Mutating a nanobody against a DUF5069 protein

The target was a DUF5069 domain-containing protein from Verrucomicrobiota.

Target sequence: MPSVPGLRSAREKVGRLVYFGRMLDKVRLHARGLLPPDFVTNLGYGVPRSLDGRCCTFLGVRYEALVARVLQGGSDEEILAWAHANGTPRSDADCELFNAFMSKRGWRDDGSETLRRRIVEFGLTGKPIDTYFDLFDYDEGRAS

Starting nanobody, numbered sequentially along the chain: EVQLVESGGGLVQAGGSLRLSCVASGIILSNEFMAWYRQPPGNERDWVATIFRRSIYYADSVKGRFTVSRDNAKNTLYLQMNSLEPEDTATYYCWDFLKNIWGQGTLVTVSS

Folding the sequences together gives this model.
């Protein structure tokens, strides 16, 4: 699948958090009609165990509140500061655990079977994909 | 087929009020993550408000002047606009967030 302009890697951090920036990009692109349909089903609406849902649960904010804050505008850092102020304060140690969990999602966990199916569906059989972050990188052309 | 049809736009003097309606078909509106947007002449669409269940959020530019409500029996979303300013002149759209369905829009013109 070709790259999606404006959609950053899940590995990129905003402040101390992986994935957060990518979650914001999805909302921004979707509101502008630029998010491909395949990604729309992965938005955090109604899917609390999704990566979006897990990120929101970690921050202690509802997904719809986050969407509203993103649609208001502002920088990634302003929106992260808002999330900390309106959600659960998180220590450096908390963020380290979150980052480790998110970065390894799909590796020897309850998401592994679904990941293996997605690898076949995406035509990526044989690639060194162990996690969802790996899957995104191969699917979106950041890795080959 | 899902359709969203806005109505209630028109010409109004500054300081006036209008109530916009968005009638939905093909979905149960009370279950949807909905938004109001507006597009000023010659500009990009701006977010106005979102509603999902009991959660309602407003853009800073309209807080205190605009109110979103829903009539579930009529499957209709409303935008009550008070204390209108010339800067509120725009085509107003309702949007279903997840389904990515937009209405055709209704024009609001606020004169000085």
């Amino acid at each position: 699948m070709p790259s999606v302009p404006g959609l950053r890697s899940a590995r990129e951090k905003v402040g101390r958090l992986v994935y957060f920036g990518r979650m914001l990009d999805k909302v921004r692109l979707h509101a502008r009609g630029l998010l491909p349909p395949d990604f729309v089903t992965n938005l955090g609406y109604g899917v609390p165990r999704s990566l979006d849902g897990r990120c929101c649960t970690f921050l202690g904010v509802r997904y719809e509140a986050l969407v509203a804050r993103v649609l208001q505008g502002g920088s990634d850092e302003e929106i992260l500061a808002w999330a900390h102020a309106n959600g659960t304060p998180r220590s450096d140690a908390d963020c380290e655990l979150f980052n480790a969990f998110m970065s390894k999602r799909g590796w020897r966990d309850d998401g592994s079977e679904t990941l293996r199916r997605r690898i076949v569906e995406f035509g990526l059989t044989g690639k060194p994909i162990d996690t969802y972050f790996d899957l995104f990188d191969y699917d979106e052309g950041r890795a080959s | 087929e899902v359709q969203l049809v806005e109505s209630g736009g028109g010409l109004v003097q500054a300081g006036g009020s209008l109530r916009l309606s968005c009638v939905a078909s093909g979905i149960i509106l009370s279950n949807e993550f909905m938004a109001w947007y507006r597009q000023p002449p010659g500009n990009e669409r701006d977010w106005v408000a979102t509603i999902f269940r009991r959660s309602i959020y407003y853009a800073d530019s309209v807080k205190g002047r605009f109110t979103v409500s829903r009539d579930n029996a009529k499957n209709t979303l409303y935008l009550q606009m008070n204390s209108l300013e010339p800067e509120d002149t725009a085509t107003y759209y309702c949007w279903d967030f997840l389904k990515n369905i937009w209405g055709q829009g209704t024009l609001v013109t606020v004169s000085s």

Nothing was measured in a lab; every structure and every outcome was a computed prediction.

The first mutant, F97Q/L98Y in CDR3, gave a large predicted loss against the starting nanobody, which remained the template. Binder F97 had rested against target H30, L43 and V67, with a backbone hydrogen bond to H30, while L98 lay against target Y45. The mutant could not be placed reliably. Polar glutamine probably suited that largely hydrophobic patch poorly, though the two mutations were not separated.

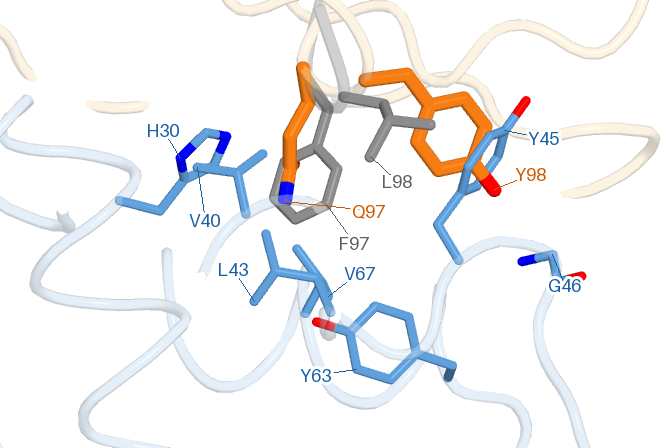
F97Q/L98Y overlaid on the template pose near target H30, L43, Y45 and V67, with old side chains gray, new ones orange and target residues blue. Throughout, dashed lines are the polar contacts of just the one model drawn; the discussion ignores those that don't recur across predictions.

Y57G/F97L also brought a large predicted loss. Binder Y57, in CDR2, had covered the helical target residues E64, A65 and A68. Glycine removed that side chain, leucine replaced the ring at 97, and no dependable binding mode remained. Either change could have been responsible.

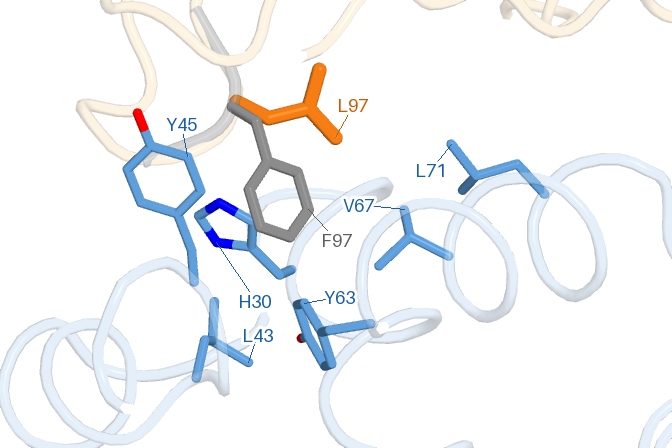
F97L overlaid on the template pose beside target H30, L43 and V67.

With F97Y alone, the predicted loss was again large, and the nanobody's placement was uncertain. Tyrosine adds only a hydroxyl, which suggested that the site around target H30, L43 and V67 tolerated little extra length or polarity at the ring tip.

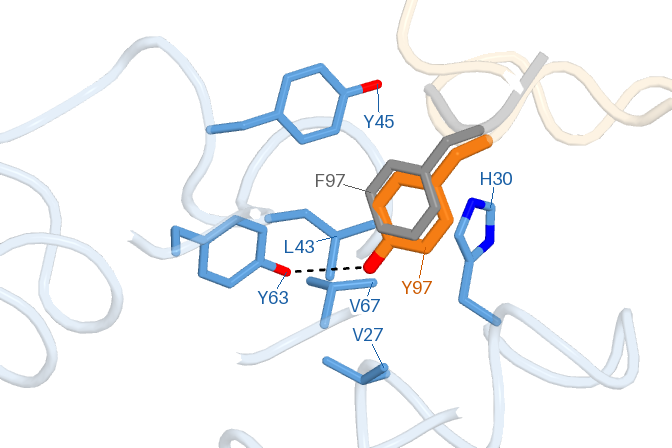
F97Y among target H30, L43, Y63 and V67.

S55H/N100Y led to a steep predicted loss. In CDR2, S55 had only grazed target R62 and E64, while N100 in CDR3 sat against target H30. The bulkier rings may have crowded these spots, but there was no trustworthy pose to check.

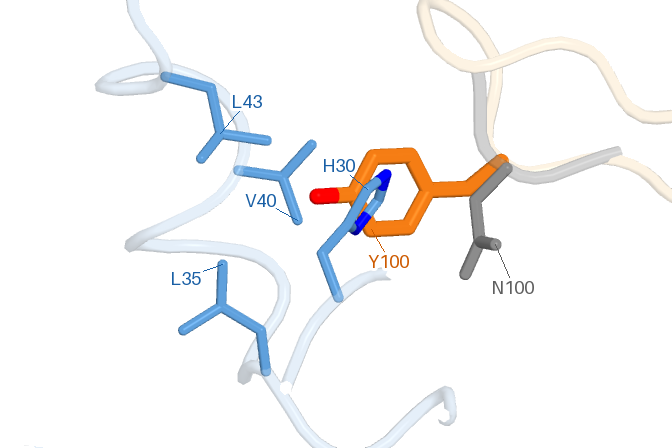
N100Y overlaid on the template pose near target H30, L35, V40 and L43.

S55E/L98T came out as a predicted loss. Binder E55 formed a salt bridge with target R62 but also approached the like charge of target E64, which may have offset the benefit. T98 kept the contact with target Y45, using a smaller, more polar side chain.

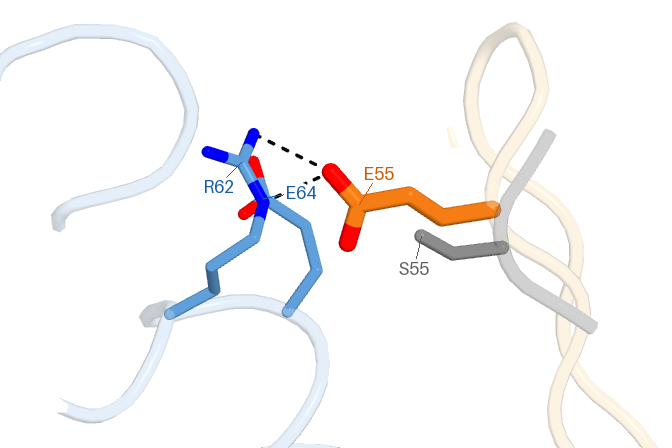
S55E beside target R62 and E64.

R53D, in CDR2, produced a predicted gain and became the template. Neither arginine nor aspartate touched the target consistently, so contacts did not explain the result. A longer-range effect of the charge reversal, or a change in loop shape, was possible.

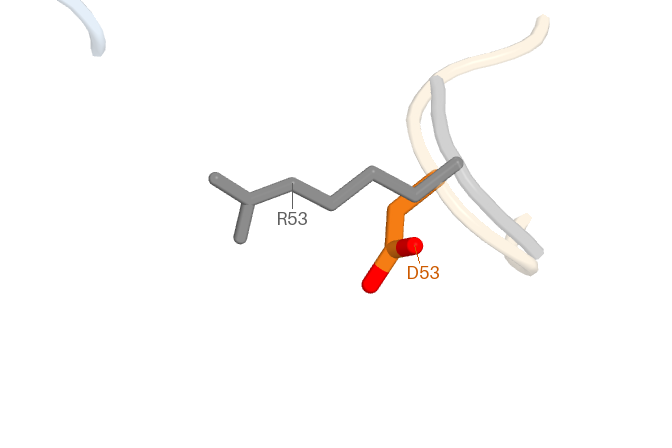
R53D, with no target residue close enough to draw.

On the R53D template, A59G/F97L showed a large predicted loss and had no well-defined placement. A59, in CDR2, had merely brushed target Q72. Removing the F97 ring from target H30, L43 and V67 seemed the likelier cause, although glycine could also have loosened the backbone.

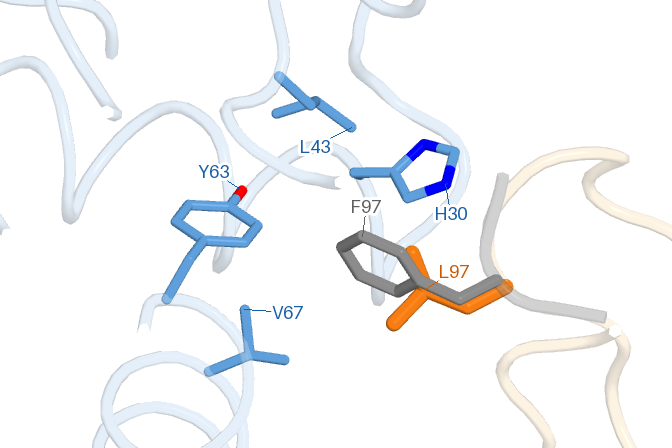
F97L with target H30, L43, Y63 and V67.

For Y57F/F97I, the prediction was a heavy loss. Position 57 kept its ring and shed only a hydroxyl, whereas 97 exchanged a flat ring for a branched chain. Hydrophobicity alone may not have been enough beside target H30, but the pose was unreliable and neither mutation was isolated.

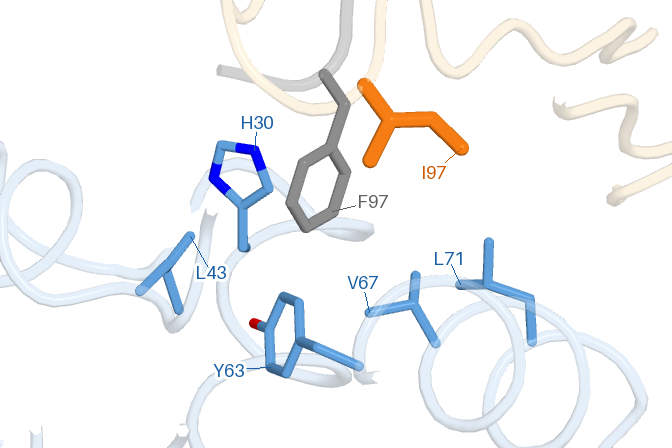
F97I near target H30, L43, V67 and L71.

L98R/N100Q resulted in a large predicted loss. Both positions kept their packing partners and even added hydrogen bonds, R98 to target Y45 and Q100 to target H30, including its backbone. The contacts therefore left the loss unexplained; confining two long polar side chains may have cost more than the bonds returned.

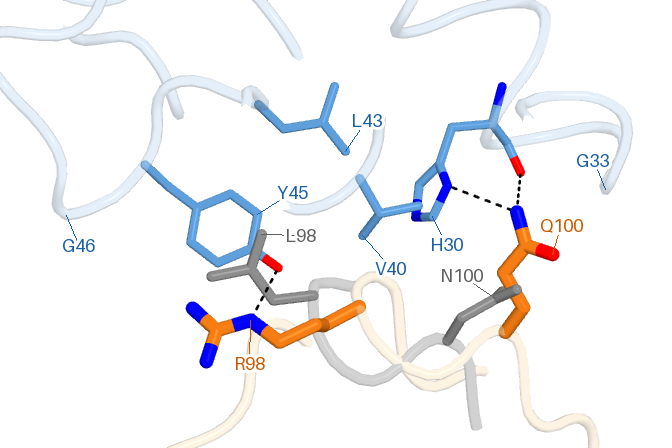
L98R/N100Q near target H30, V40, L43 and Y45.

F33W/Y58S left the prediction essentially unchanged and was not kept. F33, in CDR1, had contacted target Y45, E64 and V67, and tryptophan retained these while reaching target Y63. CDR2 position 58 only skimmed target Q72 before and after. There appeared to be room for a larger ring at 33, unless opposing effects had cancelled.

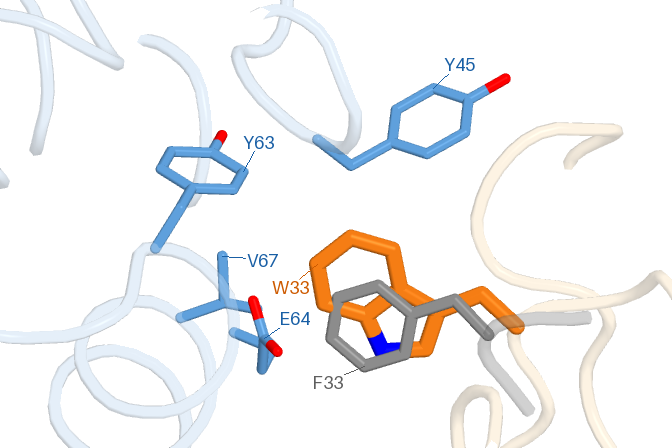
F33W with target Y45, Y63, E64 and V67.

Y57N/F97Y registered a large predicted loss. Y97 preserved the phenylalanine's contacts and added packing and a hydrogen bond with target Y63, but N57 held only target A68, giving up E64 and A65. Binder F33, W47 and D60 also lost packing against target Y45, A68 and Q72, respectively, suggesting a looser fit overall.

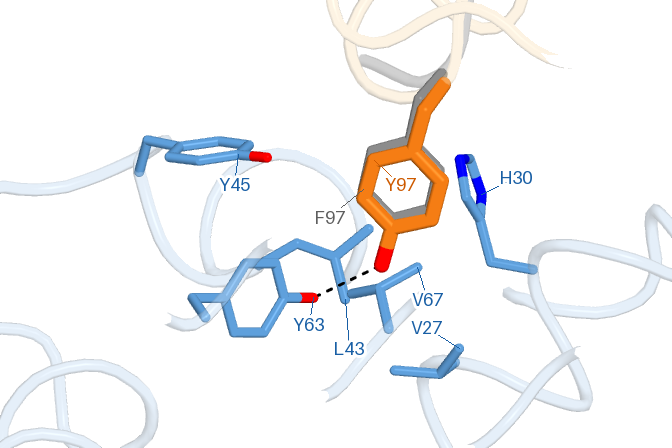
F97Y beside target V27, H30, L43 and Y63.

R54T, in CDR2, yielded a predicted gain and joined R53D in the template. Position 54 had no persistent target contact in either form, and binder F33 traded target Y45 for Y63 while L98 also left Y45. These shifts did not clearly account for the gain, though removing another arginine fitted a preference for less positive charge in this loop.

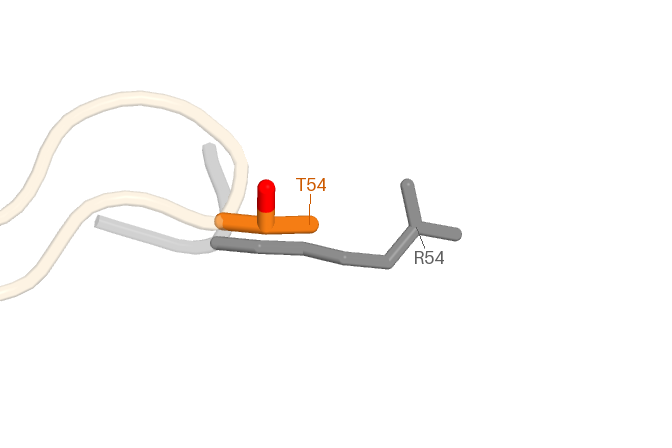
R54T, with no target residue within drawing range.

Against the R53D/R54T template, Y57V/L98I was a large predicted loss, with no credible pose. Y57 had spanned target E64, A65 and A68, whereas L98 now made only glancing contact with target V40 and L43. Valine probably covered less of the helix, but isoleucine could have contributed too.

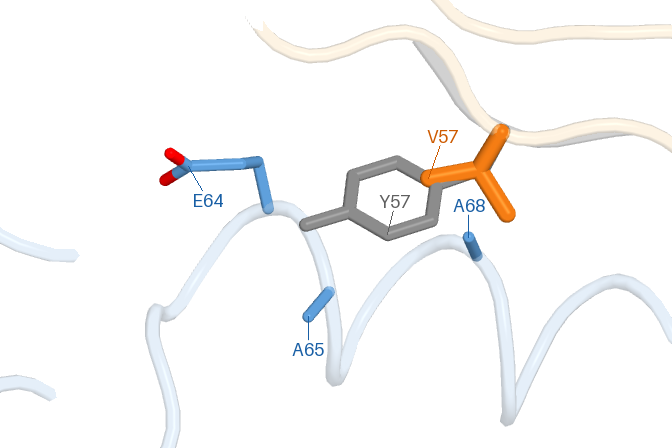
Y57V overlaid on the template pose at target E64, A65 and A68.

F97V by itself caused a severe predicted loss and left the complex unresolved. Valine was probably too short to bridge target H30, L43 and V67 as the phenyl ring had.

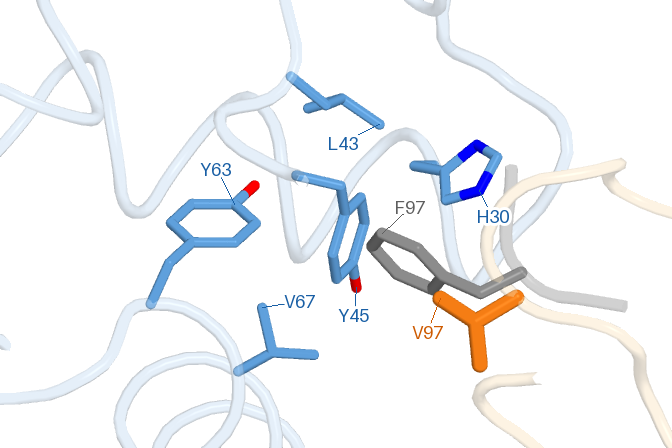
F97V near target H30, L43, Y63 and V67.

N31D/L98Y gave a predicted gain, and both mutations entered the template. CDR1 position 31 had no stable contact before or after. Where leucine had hardly reached the target, Y98 settled against target L43 and Y63 and hydrogen-bonded to E64. Binder F97 took over from F33 against target Y63, while S55 lost its hydrogen bond to target E64 and Y57 its packing there. The tyrosine's ring and hydroxyl offered a plausible explanation, although D31 could have helped. L98Y had earlier accompanied a loss, but alongside F97Q and on a different template.

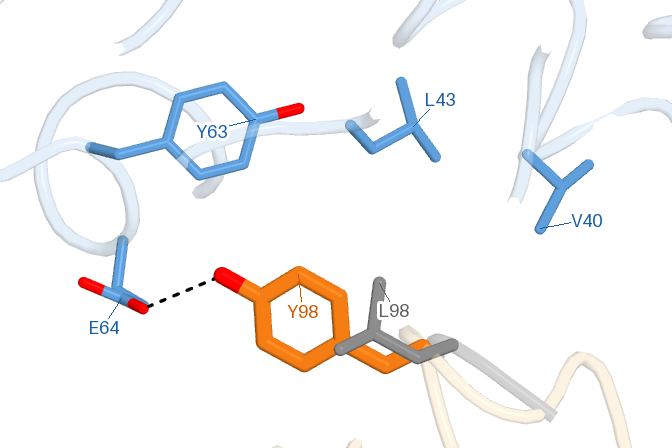
L98Y with target V40, L43, Y63 and E64.

F52Y/Y98P was predicted to be a large loss. Proline gave up target L43, Y63 and the E64 hydrogen bond, touching Y45 instead, and binder F97 also lost target Y63. In CDR2, Y52 kept target E64 and added Y45. Earlier contacts returned, F33 with target Y45 and both S55 and Y57 with target E64. Losing the tyrosine or constraining CDR3 seemed a likely cause, though F52Y was not tested alone.

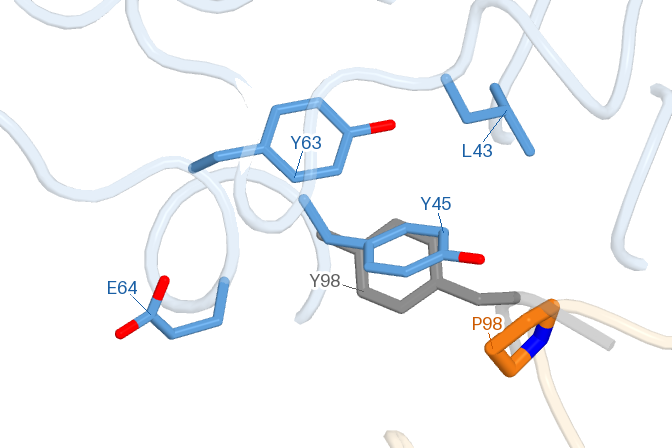
Y98P near target L43, Y45, Y63 and E64.

F33E incurred a large predicted loss, and no reliable arrangement emerged. The ring had lain against target E64 and V67, so glutamate would presumably have put a negative charge beside both another carboxylate and a hydrophobic side chain.

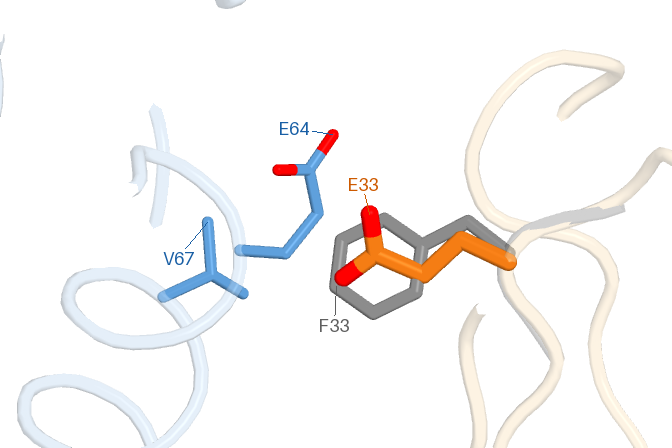
F33E overlaid on the template pose beside target E64 and V67.

Y57V on its own amounted to a predicted loss. Tyrosine had covered target A65 and A68, but valine reached only A68, and binder D60 lost its packing on target Q72. Target R62 exchanged its hydrogen bond with binder S55 for packing with F52 and a salt bridge with D53, which apparently did not make up for the reduced helix coverage.

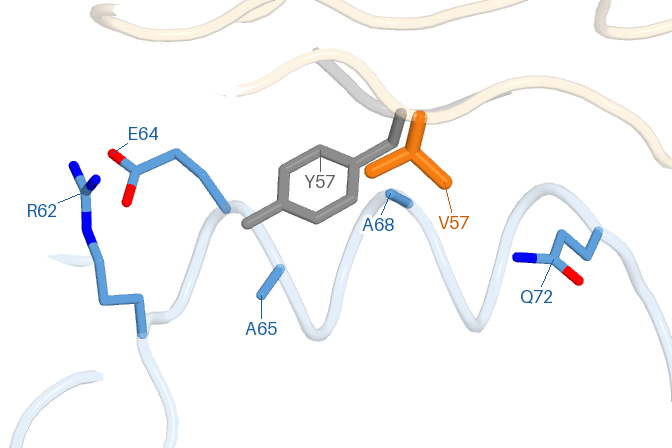
Y57V with target R62, E64, A65, A68 and Q72.

The best design was N31D/R53D/R54T/L98Y, a large predicted gain over the start, with a confidently modelled interface.

Final sequence: EVQLVESGGGLVQAGGSLRLSCVASGIILSDEFMAWYRQPPGNERDWVATIFDTSIYYADSVKGRFTVSRDNAKNTLYLQMNSLEPEDTATYYCWDFYKNIWGQGTLVTVSS

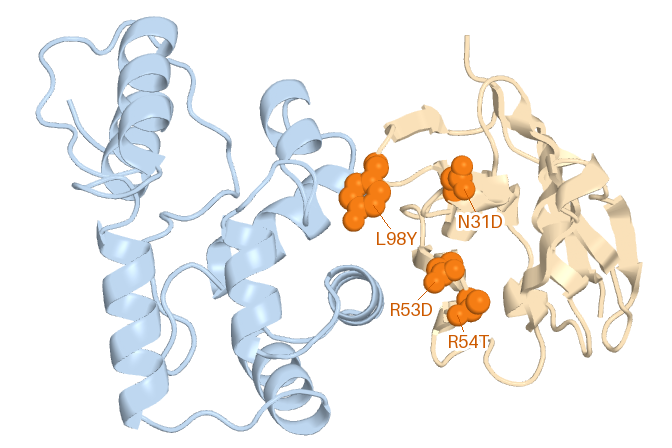
The whole final complex, with the target pale blue, the binder pale orange and the side chains of N31D/R53D/R54T/L98Y as orange spheres.

Overall, the predictions favored an aromatic binding face. Binder F97 sat against target H30, L43, Y63 and V67, and every mutant replacing it lost heavily, including tyrosine and valine alone. Y98 supplied a ring for target L43 and Y63 and a hydrogen bond to E64. Y57 over target A65 and A68 was preferred to valine, and position 33, facing target E64 and V67, suited phenylalanine and apparently tryptophan.

The remaining contacts were never varied singly: binder W47 on target A68, L71 and Q72, D60 on target Q72, F52 on target E64, S55 bonded to target R62, W95 on target H30 and A31, and N100 on target H30. Away from direct contact, the predictions favored aspartate at 53 and threonine at 54 over arginines. They argued against shrinking the rings at 57 and 97, placing an acid at 33, or assuming that an added hydrogen bond or salt bridge would bring a gain.